An arginine stands on one helix of the binding site of human microtubule-associated protein 1 light chain 3 gamma (LC3C), offering a partner both a charged tip and a long side chain to lie against. The rest of the site mixes lysines with hydrophobic and polar residues on helices, loops and a strand. The binder is a 119-residue nanobody.

Target sequence: MPPPQKIPSVRPFKQRKSLAIRQEEVAGIRAKFPNKIPVVVERYPRETFLPPLDKTKFLVPQELTMTQFLSIIRSRMVLRATEAFYLLVNNKSLVSMSATMAEIYRDYKDEDGFVYMTYASQETFG

Starting nanobody: QLQLVESGGGLVQPGGSLRLSCEASGSTSGIIEMAWYRQAPGKQRELVAWIEGEEWTDYADSVKGRFTISRDNAKNTVYLQMNSLRPEDTAIYYCAAEQLRGSTSTFHWGKGTPVTVSS

In silico complex, binder last:
């Protein structure tokens, strides 16, 4: 029997690209789009329920809210109406659904200039 | 009522080129992304190329360097220039758009345009 298809290209973005390359990419983005926030969205490493997203990098208006961004991410999944998921900033923090990408960028941006988020079917409590 | 209509598909020999077009019409306000997907027989639909806003583009690794997405914002039209085509690029190519209205985002699909790469 053929083996199950491996989830392609699931290695974390930070492991696929060096810090210098990621910083260069953000600098180019910010120079061209100063009012937009570059966001990397990945599946929580231990997530087994939610489907993989079809892409990992998003460029969003700074005034976009977390409510709106969650809807954007949801639109790219095939989920039943009763299924929910969470976006965690820096793989650990829930933020207010009214928070804007500008506020999240200010408080959570990585040293490379991206904001990192993970999606999960349930917030894991330690 | 956002409508997406693809054109430009067809039969081409390996190494050849095709240019796909996708015109968005109807309720076009709130489009935040336009993209090309493809689905080969027996495979899952996969994202090939996308453009956010006016100029931010990216590509699947399998097509990087061979395919170019571009957009004419005045016409709400997106293009996919496909060069150095290979038999494994054979698929139905779908235009897609993500539309944000208020706090709700929806994803829209065209009918698809078939591309066959074969000698």
């Amino acid at each position: 029997m053929p083996p199950p298809q491996k989830i392609p290209s699931v290695r974390p973005f930070k492991q696929r690209k060096s810090l210098a390359i990621r910083q260069e990419e953000v600098a180019g983005i910010r120079a061209k789009f100063p009012n937009k926030i570059p966001v990397v969205v990945e599946r929580y490493p231990r997530e087994t329920f939610l489907p993989p997203l079809d892409k990992t990098k998003f460029l969003v208006p700074q005034e976009l809210t977390m409510t709106q961004f969650l809807s954007i991410i949801r639109s790219r999944m095939v989920l039943r109406a009763t299924e929910a998921f969470y976006l965690l900033v820096n793989n650990k923090s829930l933020v207010s659904m009214s928070a804007t990408m500008a506020e999240i960028y200010r408080d959570y941006k990585d040293e490379d200039g991206f904001v990192y988020m993970t999606y999960a079917s349930q917030e894991t409590f330690g | 009522q956002l409508q997406l209509v693809e054109s430009g598909g067809g039969l081409v020999q390996p190494g050849g080129s095709l240019r796909l077009s996708c015109e968005a019409s109807g309720s076009t306000s709130g489009i935040i992304e336009m993209a090309w997907y493809r689905q080969a027989p027996g495979k899952q639909r996969e994202l090939v190329a996308w453009i956010e806003g006016e100029e931010w583009t990216d590509y699947a690794d399998s097509v990087k360097g061979r395919f170019t997405i571009s957009r004419d914002n005045a016409k709400n039209t997106v293009y996919l220039q496909m060069n150095s085509l290979r038999p494994e690029d054979t698929a139905i190519y779908y235009c897609a758009a993500e539309q944000l209205r208020g706090s709700t985002s929806t994803f829209h699909w065209g009918k698809g345009t078939p591309v066959t790469v074969s000698s």

Numbering runs sequentially along each chain and follows no antibody scheme. Every structure and outcome here is computed, and none is measured.

At the start, the arginine, target R76, forms salt bridges with binder E33 and E98, hydrogen-bonds to binder Y37 and lies against binder F107. The nanobody's CDR3 follows the target helix from Q68 to R76, while CDR2 meets the target strand from K57 to L59. Each step mutates the parent sequence, meaning the best design so far.

## Step 1: W56Q

With W56Q in CDR2, predicted affinity falls sharply. The tryptophan rests against target I29, F33, K57, F58 and L59, a largely hydrophobic surface. Glutamine is smaller and polar, and probably cannot cover it, although the mutant's placement is too uncertain to read its contacts. The parent sequence stays.

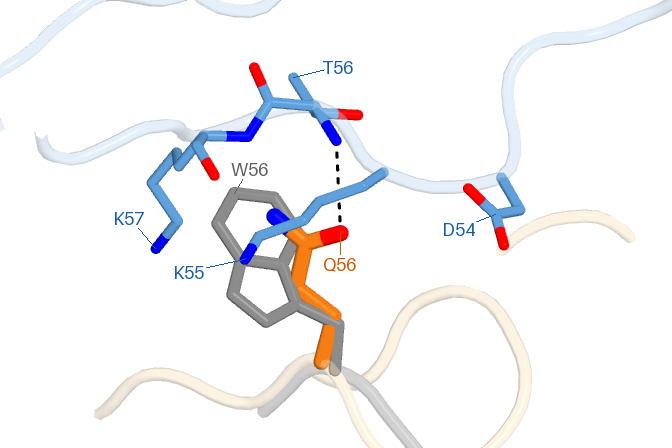
W56Q near target D54, K55, T56 and K57, with the old binder laid onto the new pose, the old side chain gray, the new one orange and target residues blue. The close-ups each come from a single predicted structure, whose polar contacts are dashed; the text follows the consensus of the predictions, so the two can differ.

## Step 2: E98F and S103P

Together, the CDR3 mutations E98F and S103P are predicted to be strongly deleterious. Binder E98 touches target I72, hydrogen-bonds to S75 and pairs with R76, whereas binder S103 only grazes target T67, Q68 and S71. Phenylalanine cannot make the polar bonds, and proline may constrain the loop. No reliable binding mode emerges, the two effects cannot be separated, and both mutations are dropped.

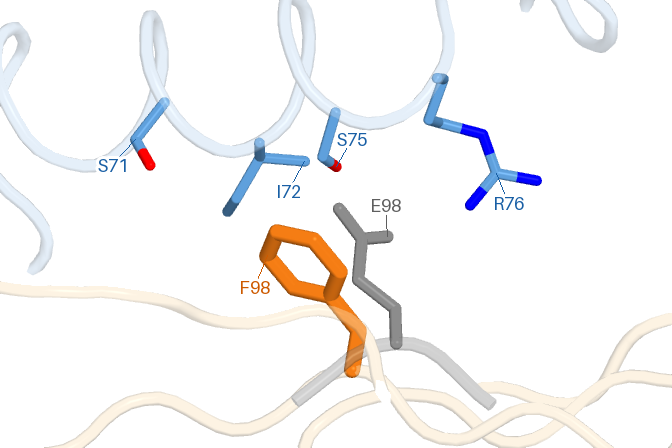
E98F with target S71, I72, S75 and R76.

## Step 3: E98Q

The E98Q variant is expected to be a stronger binder. Glutamine gives up the salt bridge but hydrogen-bonds to target S75, R76 and the backbone of I72, and binder S105 gains a hydrogen bond to target S75. Since binder E33 already pairs with the arginine, a second acid may cost more to bury than it returns. E98Q enters the parent sequence.

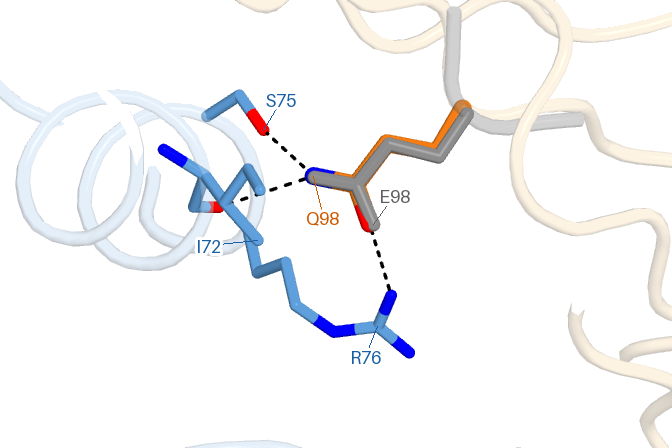
E98Q with target I72, S75 and R76.

## Step 4: Q98F

After Q98F, the modelled interaction gets much weaker. A phenyl ring cannot replace the amide's hydrogen bonds to target I72, S75 and R76, and it may be too bulky among its present neighbours. The model cannot place this variant reliably, so these reasons are tentative. Q98 is retained.

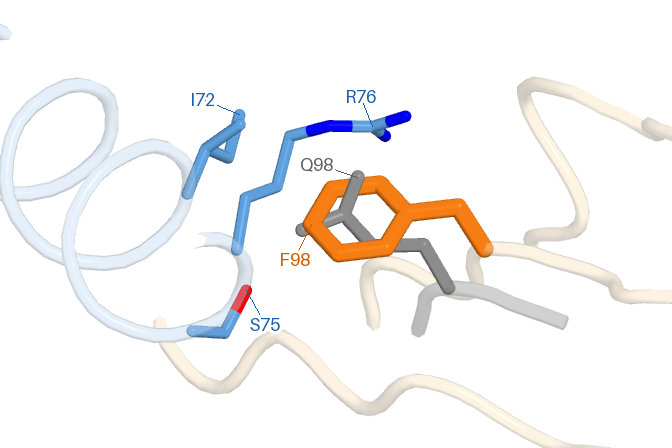
Q98F beside target I72, S75 and R76.

## Step 5: S105A

The CDR3 mutation S105A is predicted to be slightly beneficial. Alanine loses the hydrogen bond to target S75 but keeps the backbone bond to S71 and the packing against S71 and I72. The hydroxyl thus seems dispensable, and a plain methyl group may suit this close approach to the helix. A105 is carried forward.

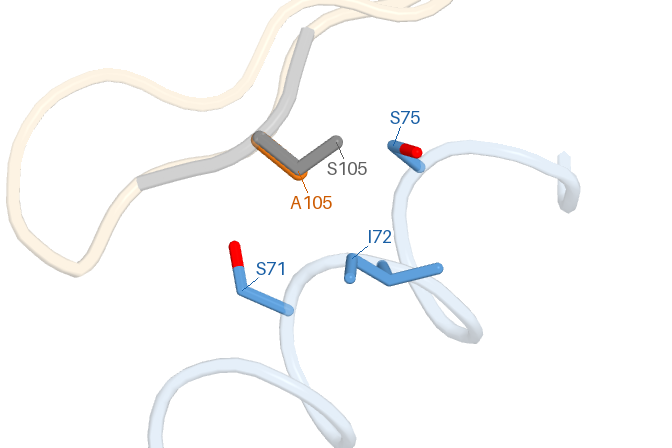
S105A with target S71, I72 and S75.

## Step 6: W50Q

W50Q, in CDR2, leaves predicted affinity about the same. The ring's packing against target K55 gives way to a hydrogen bond with that lysine. Binder E52 moves its salt bridge from target K55 to K36, binder Q44 reaches target P8, and binder I32 and L47 lose contact with target I72 and D54, respectively. Gains and losses appear to cancel, and the parent sequence keeps W50.

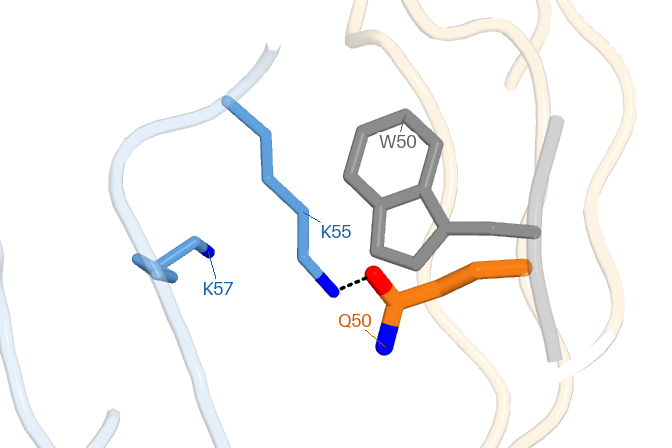
W50Q with target K55 and K57.

## Step 7: I32M

In CDR1, I32M is predicted to be neutral. Methionine preserves the contact with target I72 and extends to P61, while binder Q39 and Q44 meet the target's N-terminal segment. Against this, binder L47 leaves target D54, and target K55 loses its packing with binder W50 and its salt bridge with binder E52. The longer reach brings no evident net gain, so I32 remains.

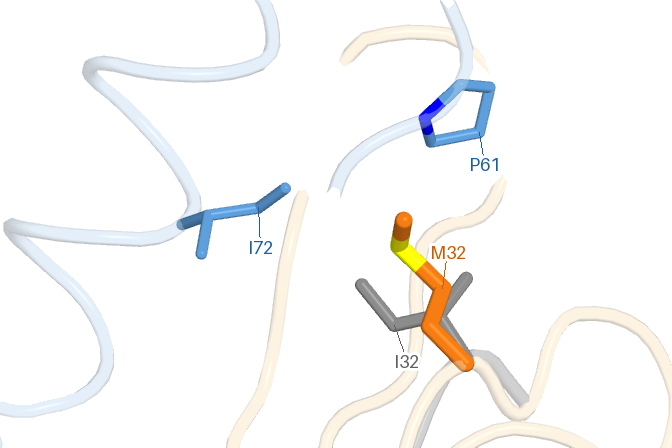
I32M with target P61 and I72.

## Step 8: S103P and F107L

The variant carrying S103P and F107L in CDR3 scores below the parent sequence. Proline, which has no backbone NH, loses the hydrogen bond that binder S103 now makes to target S71. Leucine still lies against target S75 and R76, as the phenylalanine does. Binder E52 gains contact with target L59, but target I72 loses its packing with binder I32 and its backbone bond to binder Q98. The hold on the helix may loosen, though neither mutation can be singled out. Neither is kept.

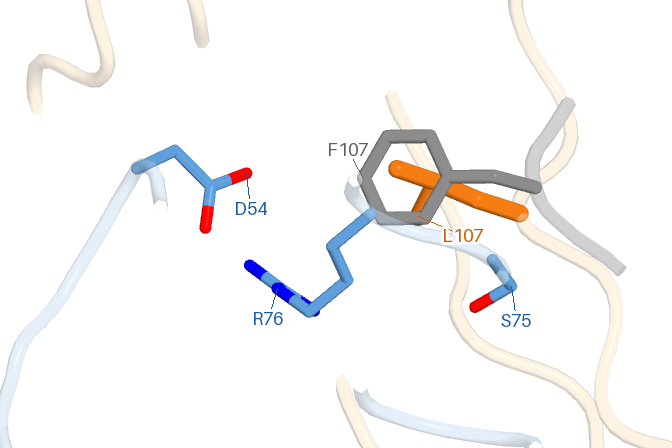
F107L with target D54, S75 and R76.

## Step 9: G53A and Q98F

Combining G53A with Q98F makes predicted affinity fall. In CDR2, alanine touches target F33, where glycine has no persistent contact. Binder F98 leans on target R76 but gives up glutamine's hydrogen bonds. Meanwhile binder F107 loses its packing on that arginine, and binder Y37 its packing on target D54. The two phenylalanines may be competing for one surface, but the effect of G53A is not isolated. The parent sequence is unchanged.

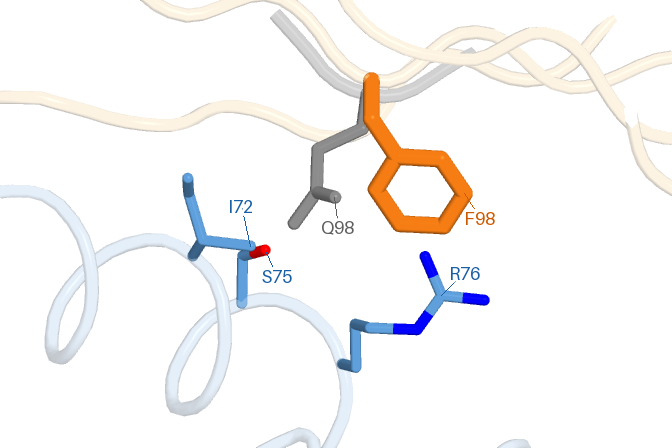
Q98F with target I72, S75 and R76.

## Step 10: L100A

The L100A variant is expected to be a far weaker binder. This CDR3 leucine covers target Q68 and I72, whereas alanine scarcely reaches I72. The framework also shifts: binder Y37 and L47 stop packing against target D54, and Y37 loses its hydrogen bond to target R76. Leucine's bulk probably helps seat the whole nanobody, and it is retained.

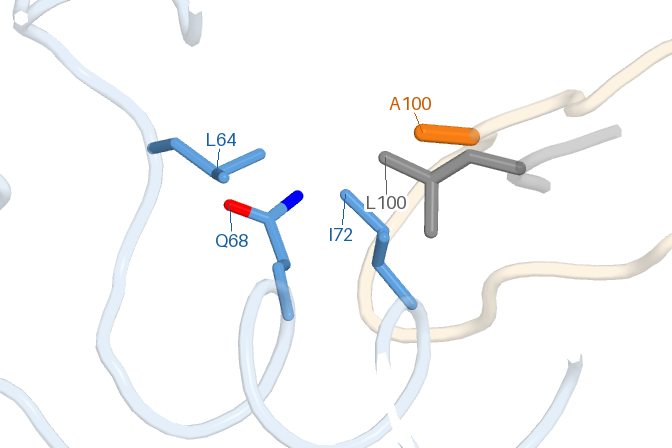
L100A with target L64, Q68 and I72.

## Step 11: Q98F and F107L

With Q98F and F107L together, the modelled interaction gets stronger. Binder F98 trades glutamine's hydrogen bonds for packing against target S75 and R76, the surface that binder F107 covers in the parent sequence. The new L107 only brushes target S75.

An aromatic face is a good partner for arginine's flat guanidinium group, and the smaller residue at 107 plausibly leaves room for the ring at 98. This reading fits steps 2, 4 and 9, where F98 always shares the site with F107. Both mutations join the parent sequence.

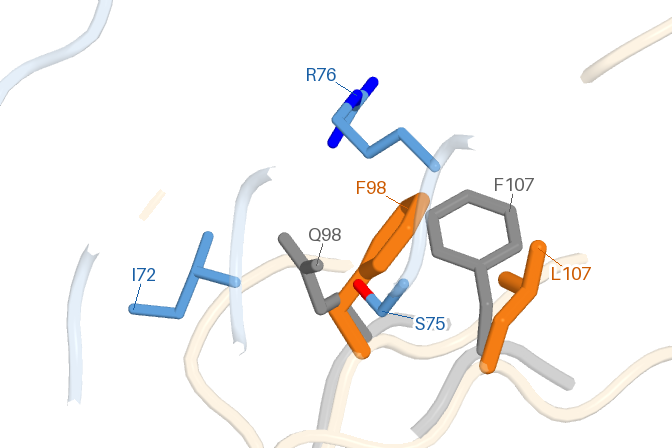
Q98F and F107L with target I72, S75 and R76.

## Step 12: I32L and E55V

The pair I32L and E55V scores far below the parent sequence. Binder L32 adds target P61 to its contact with I72, much as methionine does. In CDR2, binder E55 lies against target F33, while valine meets I29 instead. Binder W56 loses target F33, and binder D58 loses its salt bridge to target K57. New contacts, including a salt bridge from binder E54 to target K32, do not compensate. A disturbed CDR2 is a plausible cause, but neither mutation is tested alone, and both are discarded.

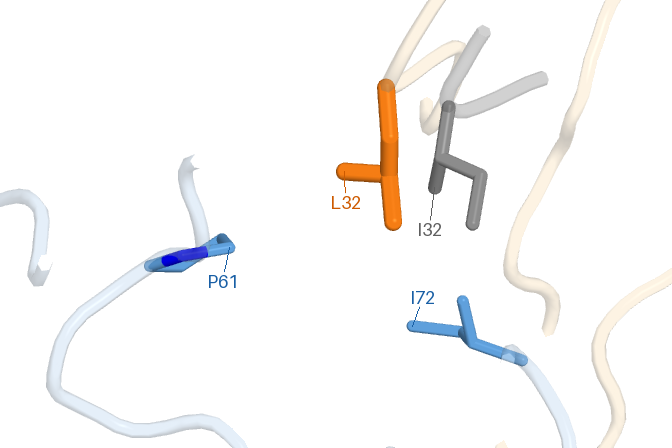
I32L with target P61 and I72.

## Step 13: F98Q

F98Q is predicted to be deleterious. Glutamine again touches target I72 and hydrogen-bonds to S75 and R76, and binder L107 settles against that arginine. Binder E54 gains contact with target F33 as binder W56 loses it, and binder L47 leaves target D54. This single mutation shows that L107 alone does not account for step 11: beside leucine, the predictions prefer the ring to the amide. F98 stays.

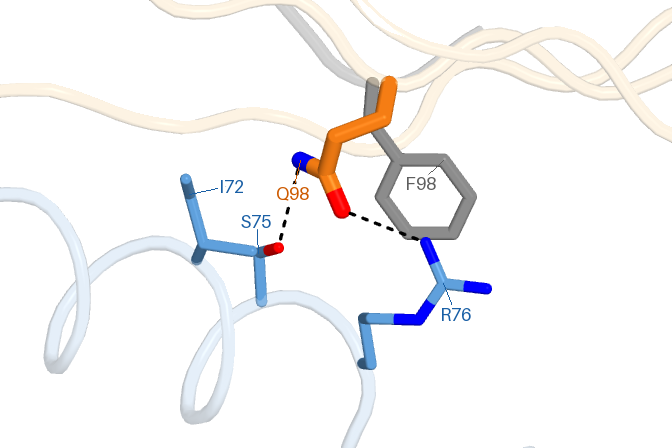
F98Q with target I72, S75 and R76.

## Step 14: F98L and S103D

When F98L is combined with S103D, predicted affinity falls. Leucine contacts target I72 in place of S75 and R76. Aspartate keeps the backbone bond to target S71 and adds packing against T67 and Q68, while the salt bridge from binder D58 to target K57 disappears. Removing the ring from the arginine may explain the decline, although the new charge could contribute. Neither mutation is carried forward.

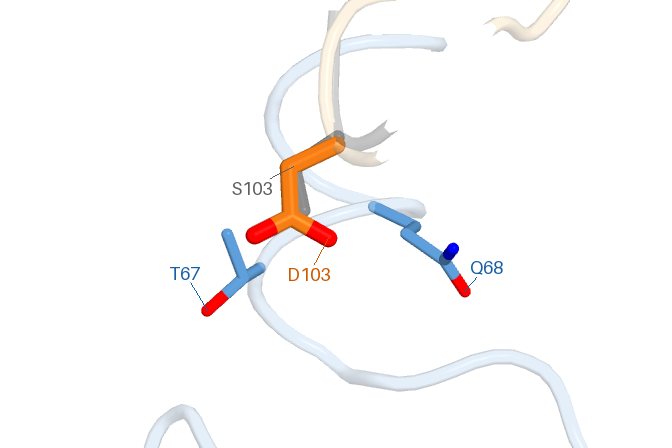
S103D with target T67 and Q68.

## The final design and its site

The best design is the one from step 11. It differs from the start by E98F, S105A and F107L, has a confidently modelled interface, and is expected to be a much stronger binder.

Final nanobody: QLQLVESGGGLVQPGGSLRLSCEASGSTSGIIEMAWYRQAPGKQRELVAWIEGEEWTDYADSVKGRFTISRDNAKNTVYLQMNSLRPEDTAIYYCAAFQLRGSTATLHWGKGTPVTVSS

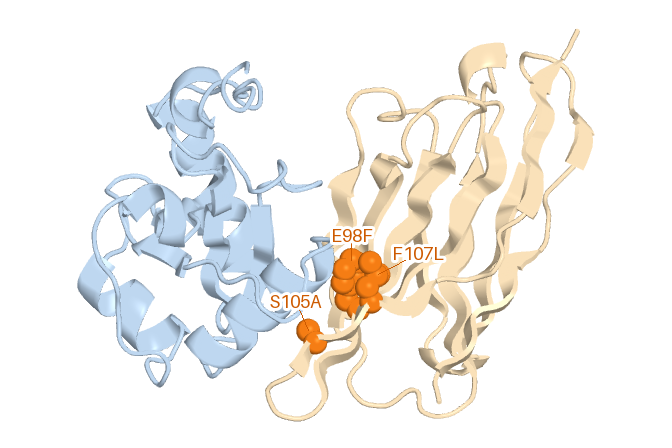
The whole final complex, with the target pale blue, the binder pale orange and the side chains that differ from the start as orange spheres.

The predictions favor two hydrophobic anchors on the binder: W56 over the target patch around F33 and F58, and L100 against the target helix at Q68. At target R76 they favor one aromatic ring, best supplied by binder F98 with leucine at 107. If binder F107 remains, glutamine is the best residue tried at 98. Alanine is slightly preferred at binder position 105, where CDR3 runs close to the helix and bonds through its backbone to target Q68 and S71.

Around these positions, the favored design keeps binder E33, E52 and D58 opposite the target's basic residues, and binder Y37 bonded to target D54 and R76, though none of these is mutated. Binder positions 32 and 50 tolerate methionine and glutamine, respectively, without predicted gain. The predictions argue against shrinking either anchor or placing phenylalanine at both 98 and 107. Proline at binder position 103 and valine at 55 also warrant caution, although they appear only alongside other mutations.